An isoleucine on the target's first helix sits among three leucines of the starting binder, a helical minibinder that meets the target with its second and third helices. The target is a coil containing protein from an unclassified Caudoviricetes virus, possibly just one domain of it.

Target sequence: MSELVTLFIAWQIARVSGLNQAAAISKSARRLRDKTDDKNMRELFVLLSSDISDADKLKCINAMYDKYESEVVNGKTRC

Starting binder: PSARTRRALRRILRRRRRELEEIARELARAAKTSAQARELLEIVRRAMPYIFIGAENLSPSEFREKMRNLEIVRRLLRRVLAAQ

Here is the predicted structure of the unmutated complex.
């Protein structure tokens, strides 16, 4: 869960700064891929670390954020 | 936008910048024991000079959207810090 928070924050910072964050997203996803215990999350981080387009990475991160919104935004009872 | 309006927006932007700089200092303290905080600190530091450039020249709707997105970033970073 905290891995998604990190990637989502990185992507939001890219949005507000206008910086191309594809390399940073790939680096973060590789680091988190190696740290996660969850097989499904690992597969997602492998995808985010690949050469897919920035637009596709944004789609993937937004979809994961929507799925886990209560854990990412609220953060109160689940962590 | 008028010069008066741009001046008012620049004051808002300076306040937001100071808030983000404070968060960066807190991330730096947490980075001693947290790789997550270290990674976020690097991202924030890299982006800091670019977040606010020219923002006072945005349309009102673009400015509001940028401020909304920046507030989302601030709240998420605060939640990460609170979990440290």
């Amino acid at each position: 869960m905290s891995e998604l928070v990190t990637l989502f924050i990185a992507w939001q910072i890219a949005r507000v700064s206008g910086l191309n964050q594809a390399a940073a997203i790939s680096k973060s996803a590789r680091r988190l891929r190696d740290k996660t215990d969850d097989k499904n999350m690992r597969e997602l981080f492998v995808l985010l670390s690949s050469d897919i387009s920035d637009a596709d990475k944004l789609k993937c991160i937004n979809a994961m954020y929507d799925k886990y919104e209560s854990e990412v935004v609220n953060g109160k009872t689940r962590c | 936008p008028s010069a008066r309006t741009r001046r008012a927006l620049r004051r808002i932007l300076r306040r937001r910048r100071r808030e983000l700089e404070e968060i960066a200092r807190e991330l730096a303290r947490a980075a001693k024991t947290s790789a997550q905080a270290r990674e976020l600190l690097e991202i924030v530091r890299r982006a800091m000079p670019y977040i606010f450039i020219g923002a006072e020249n945005l349309s009102p709707s673009e400015f509001r959207e940028k401020m909304r997105n920046l507030e989302i970033v601030r709240r998420l970073l605060r939640r990460v810090l609170a979990a440290q």

All structures here are predicted, and every effect on binding is judged from those models rather than measured. Each variant is built on and compared with the parent sequence, meaning the best design so far.

We begin with L40->F and L77->F. Both binder leucines lie against that isoleucine, the target's I9, and L40 also touches T6. With these changes, predicted binding comes out weaker than for the parent sequence. No reliable pose emerges; two rings may be too bulky here, though either could be responsible.

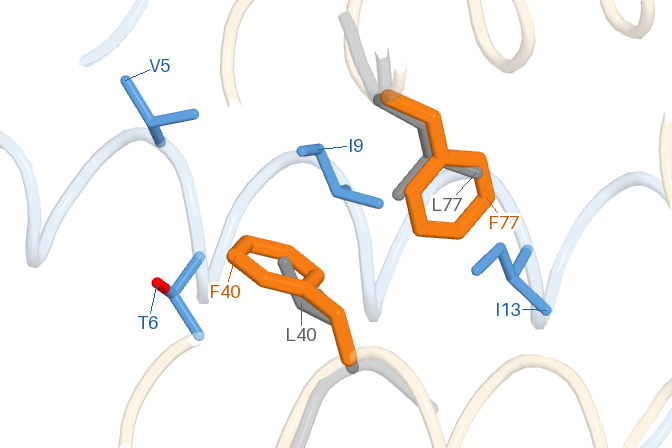
L40->F and L77->F, overlaid on the parent's pose near T6 and I9, with old side chains gray, new ones orange and target residues blue. Dashes in these pictures mark polar contacts in a single prediction; the text goes by what most predictions agree on, which may be fewer bonds.

V73->Y replaces a third-helix valine that rests on the target's Q12 and I13. The variant shows poorer predicted binding and cannot be placed with confidence. Tyrosine probably needs more room than the valine leaves.

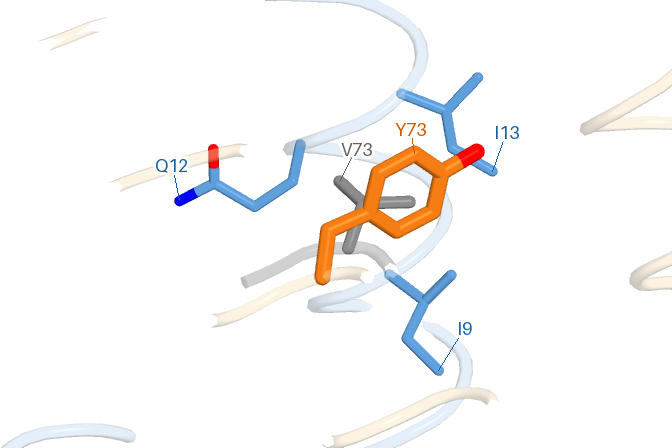
V73->Y beside target I9, Q12 and I13.

R16->K alters a first-helix residue with no lasting target contact, while Y50->F removes the hydroxyl from a second-helix ring lying against the target's S17 and L19. Next to the parent sequence, this variant is predicted to bind far better. F50 only grazes S17. Binder N69 and I72 now meet target R15 and Q12 respectively, and binder R46 sits near the similarly charged target K27. The binder may have settled differently, but neither change can be credited alone. Both are carried forward.

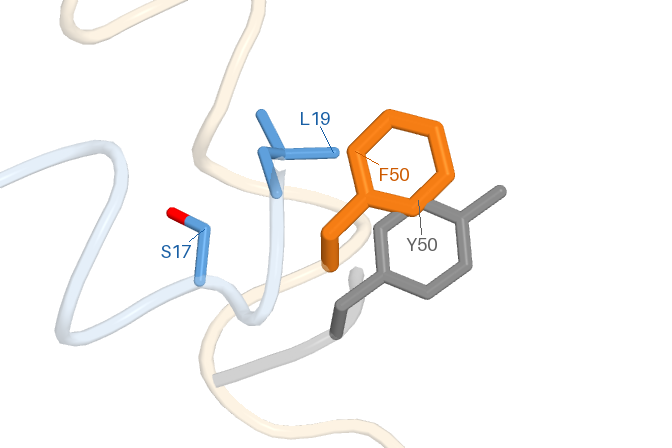
Y50->F beside target S17 and L19.

L40->M and V44->E affect the leucine on the target's T6 and I9 and a valine that just brushes I13. The prediction amounts to a neutral result, so neither is kept. Both new residues retain the old contacts, suggesting that flexible methionine can stand in for leucine. Binder R79 gains a salt bridge to target E69, while binder N69 leaves target V16.

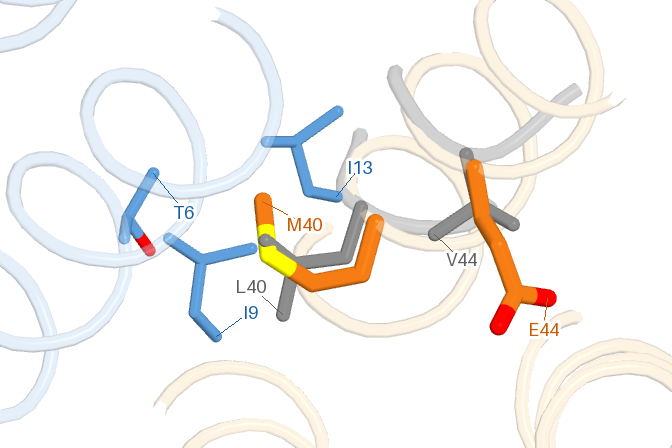
L40->M and V44->E near target T6, I9 and I13.

N69->Y and V80->F put rings on the third helix, where N69 touches the target's R15 and V16 and V80 skims V5 and I9. If we introduce them, the model gives much looser binding. It finds no trustworthy pose, perhaps because one or both rings crowd the target helix.

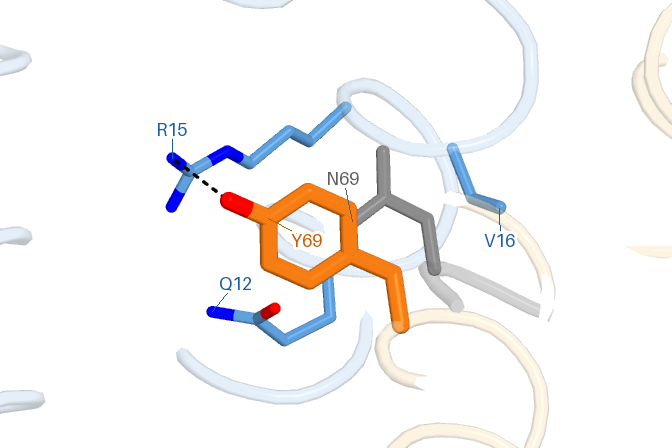
N69->Y beside target Q12, R15 and V16.

F50->M replaces the ring grazing the target's S17, and K66->Q replaces a third-helix lysine that hydrogen-bonds to the backbone of target V16. For this target, the pair is predicted to be strongly unfavorable. The pose is uncertain, so the cause is unclear, although glutamine is shorter than lysine and may not sustain that bond.

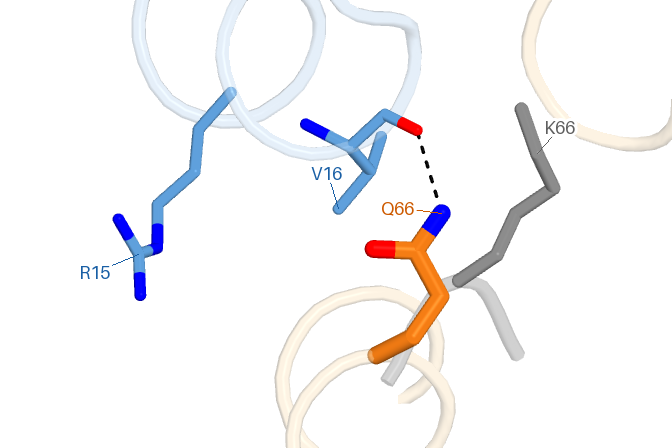
K66->Q beside target R15 and V16.

R46->M removes the second-helix positive charge close to the target's K27. With this change, modelled binding comes out stronger. M46 settles against the target's L19, as does F50. Binder N69 trades packing on R15 for a hydrogen bond to it, and binder L70 eases away from V16. The likely benefit is twofold: a repulsion disappears, and a nonpolar chain covers a nonpolar target residue. M46 joins the parent sequence.

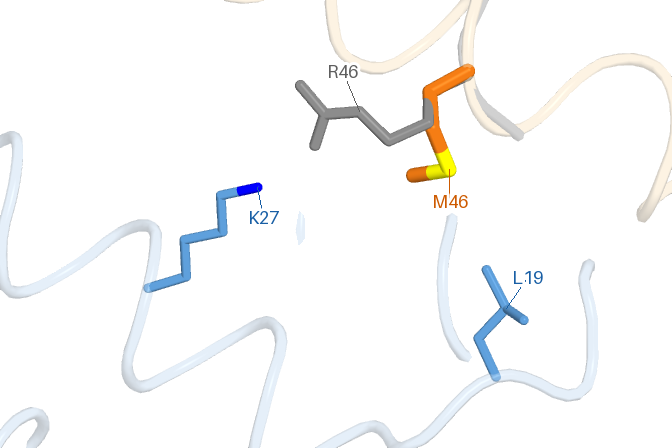
R46->M with target L19 and K27.

E39->D shortens a second-helix glutamate that leans on the target's R31 and forms a salt bridge with K35. The variant shows essentially unchanged predicted binding and is not adopted. Aspartate loses the R31 contact but keeps the bridge, which suggests that charge matters more than length.

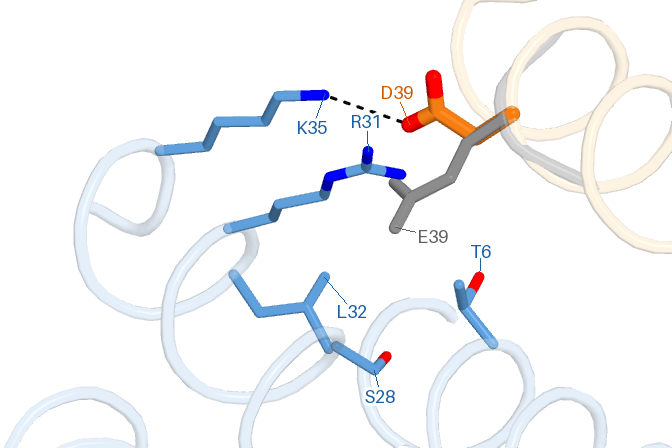
E39->D near target R31 and K35.

R75->K and L76->A alter neighbors on the third helix. R75 has no persistent target contact, whereas L76 nestles against the target's F8, I9 and Y65. This variant is predicted to bind far worse than the parent sequence. K75 stays free, and A76 still touches F8 and I9 but misses Y65. Despite some new packing elsewhere, binder R79 loses its hydrogen bond to target Y68. An underfilled hydrophobic patch is plausible, though the alanine is not tested alone.

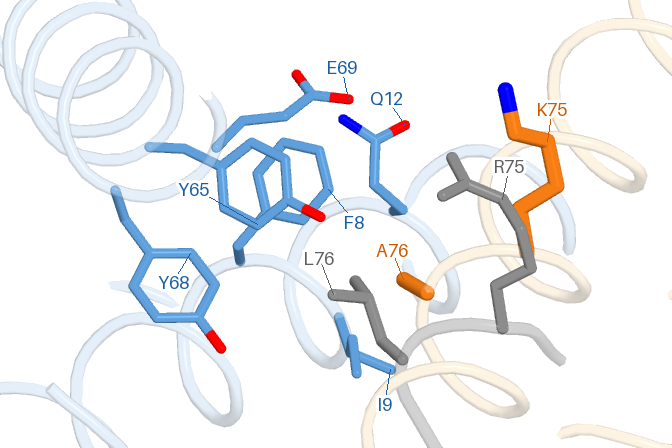
L76->A and R75->K near target F8, I9 and Y65.

E39->Q keeps the length of the glutamate beside the target's R31 and K35 but removes its charge. In the model, this is a large setback, with no dependable pose. Since aspartate is tolerated, the negative charge is probably what this basic patch needs.

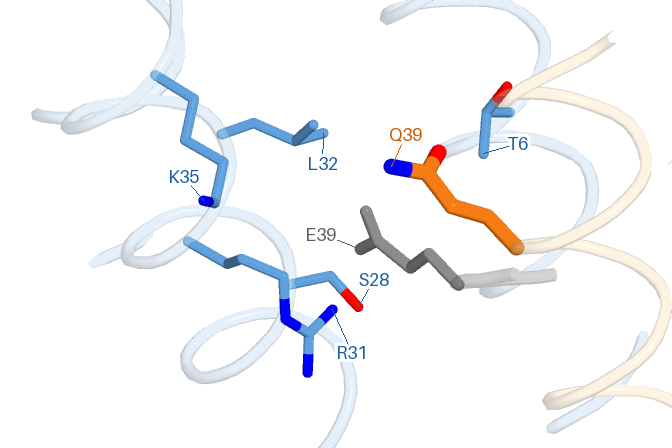
E39->Q near target R31 and K35.

L70->W enlarges a residue at the fringe of the target's V16, and L77->M replaces a leucine on I9. If we introduce both, predicted binding holds steady, and the parent sequence stays. W70 remains peripheral and M77 still covers I9. Gains elsewhere, including a hydrogen bond from binder R75 to target Y65, may offset lost packing on the target's L19 and S17.

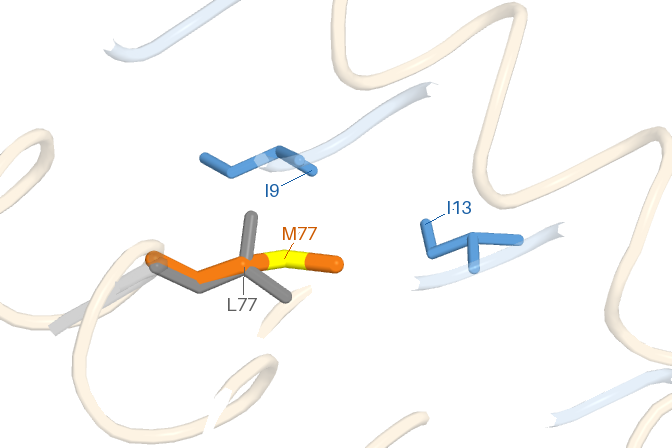
L77->M beside target I9 and I13.

E42->Q neutralizes a glutamate that hardly reaches the target's R31, while L76->F enlarges the leucine on F8, I9 and Y65. The predicted effect is unfavorable. Q42 makes no regular contact, and F76 keeps I9 and Y65 but exchanges F8 for V5 and Y68. The ring may fit less well despite its wider reach, although the two changes are not separated.

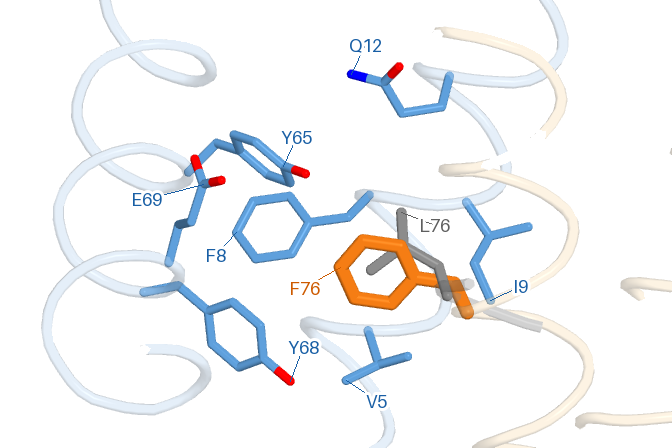
L76->F among target V5, F8, I9, Y65 and Y68.

F50->Y restores the hydroxyl on the ring touching the target's L19, and L76->R puts a charge in place of the leucine on F8, I9 and Y65. With both, computed binding comes out weaker. Y50 keeps L19. R76 retains I9, hydrogen-bonds to Y65 and pairs with the target's E69, but leaves F8. Binder I51, I72 and R79 each lose a contact too. The new polar bonds may not repay the disturbed packing, though the hydroxyl could also contribute.

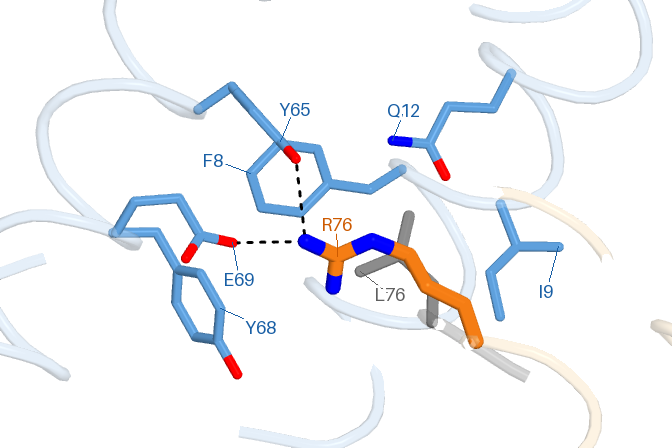
L76->R near target F8, I9, Y65 and E69.

E42->K reverses the charge of the second-helix residue that skims the target's R31. The variant shows about the same predicted binding and is set aside. K42 has no stable contact, so this position probably lies too far out for its charge to matter.

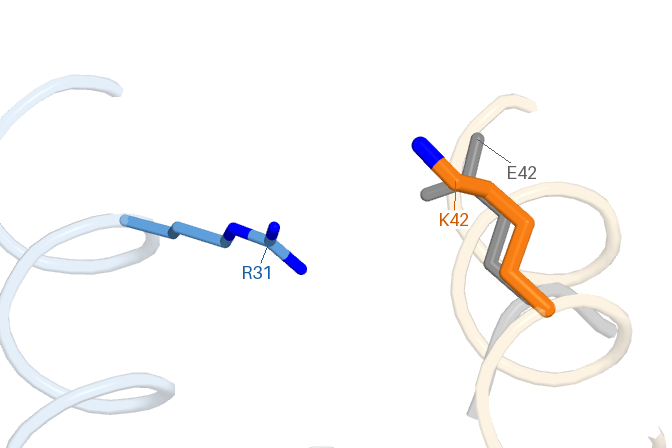
E42->K near target R31.

L40->N makes the leucine on the target's T6 and I9 polar, while N69->L replaces an asparagine that hydrogen-bonds to R15 and touches V16. The variant is predicted to bind about as well as the parent sequence, which we keep. N40 leaves I9 but touches and hydrogen-bonds to T6, and L69 lies against R15 and V16. Polar and nonpolar contacts seem to substitute for each other.

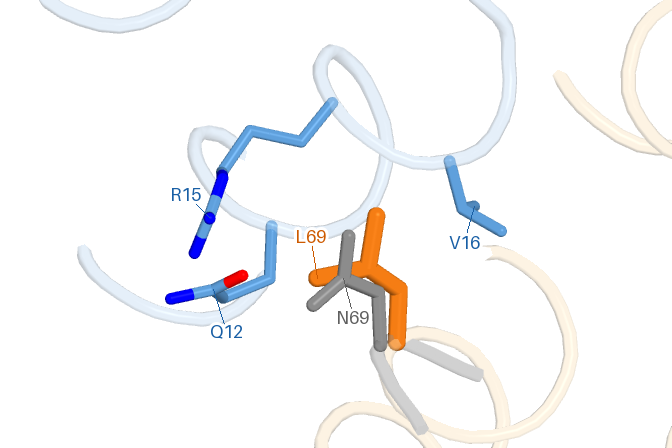
N69->L beside target Q12, R15 and V16.

R79->L removes a third-helix arginine that hydrogen-bonds to the target's Y68 and forms a salt bridge with its E69. Alongside it, V80->L enlarges the valine skimming V5 and I9. The computed result is a major setback. L80 reaches I9, but L79 holds nothing, and binder E39 loses its bridge to target K35. Those missing polar links are a likely cost, though the larger L80 may share the blame.

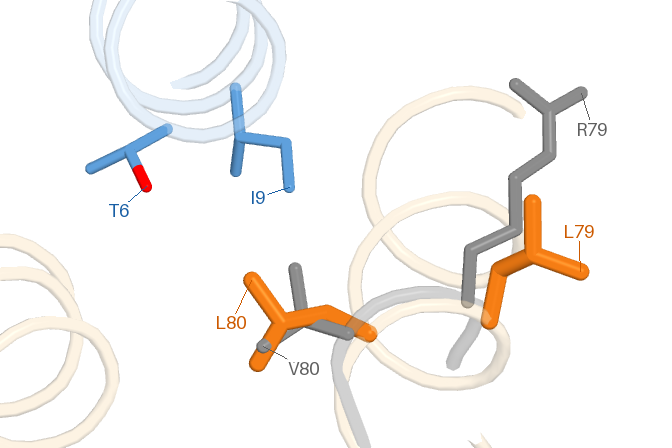
R79->L and V80->L near target T6 and I9, with the old binder overlaid on the new pose.

L40->M returns, replacing the leucine on the target's T6 and I9, now with K66->R at the lysine bonded to the V16 backbone. If we introduce this pair, we see much looser predicted binding. M40 keeps its contacts, and R66 keeps the bond while adding packing on V16, so the contacts do not explain the drop. Methionine's earlier tolerance points toward the arginine, but that was in a different background.

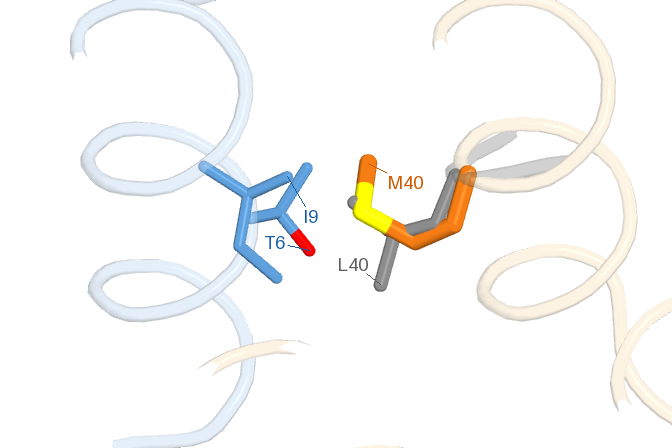
L40->M beside target T6 and I9.

I72->M swaps a branched third-helix side chain on the target's Q12 for a flexible one. The model finds this strongly unfavorable. M72 still touches Q12, but binder N69 loses its hydrogen bond to target R15. Because L69 does without that bond, its loss seems an incomplete explanation; isoleucine's firmer shape may matter.

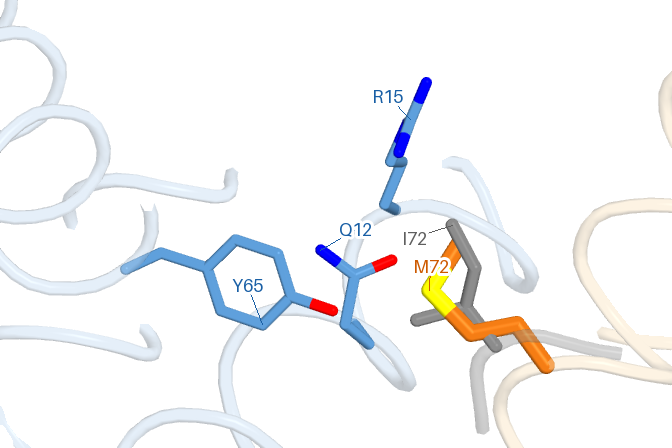
I72->M near target Q12, R15 and Y65.

N69->L on its own replaces the asparagine bonded to the target's R15 and touching V16. Predicted binding comes out about equal to the parent sequence, and the change is not kept. Leucine rests on both target residues, apparently making up for the hydrogen bond, while binder R68 approaches the similarly charged R15.

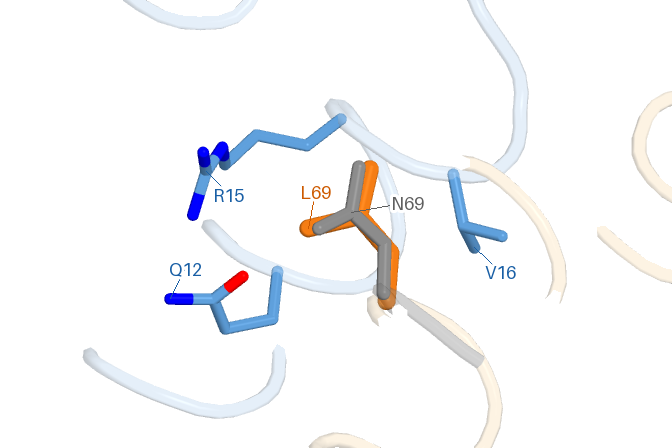
N69->L with target Q12, R15 and V16.

The best design carries R16->K, R46->M and Y50->F. It has a confidently modelled interface and is predicted to bind far better than the starting binder.

Final binder: PSARTRRALRRILRRKRRELEEIARELARAAKTSAQARELLEIVRMAMPFIFIGAENLSPSEFREKMRNLEIVRRLLRRVLAAQ

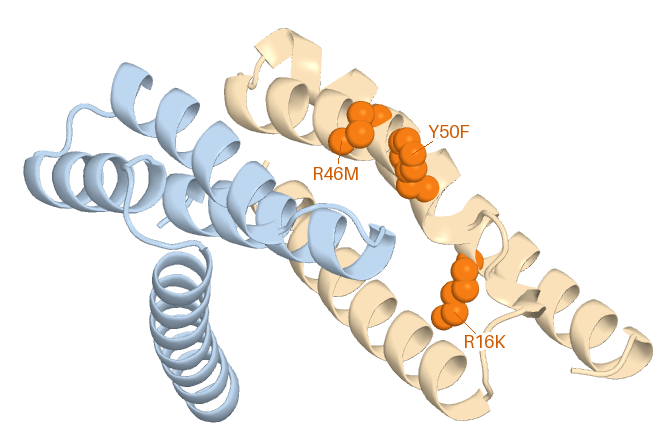
The whole final complex, with the target pale blue, the binder pale orange and side chains that differ from the start as orange spheres.

The predictions favor a close, mostly aliphatic fit along the target's first helix, supplied by binder L40, I43, I51, I72, V73, L76 and L77. They favor keeping isoleucine at 72, a small side chain at 73 and leucine at 76, although all evidence at 76 comes from paired changes. Beside the target's L19 and K27, they favor nonpolar M46 over arginine, with F50 nearby.

Around this core, the favored binder has an acid at 39 for the target's K35, arginine at 79 for its Y68 and E69, and lysine at 66 for its V16 backbone, the latter two again inferred from pairs. Binder Q36 hydrogen-bonds to target S2 and T6 but is never varied. Positions 40, 42, 44, 69, 70 and 77 tolerate some substitution. The models argue against neutralizing position 39, placing a positive charge at 46, or crowding the core with aromatic rings.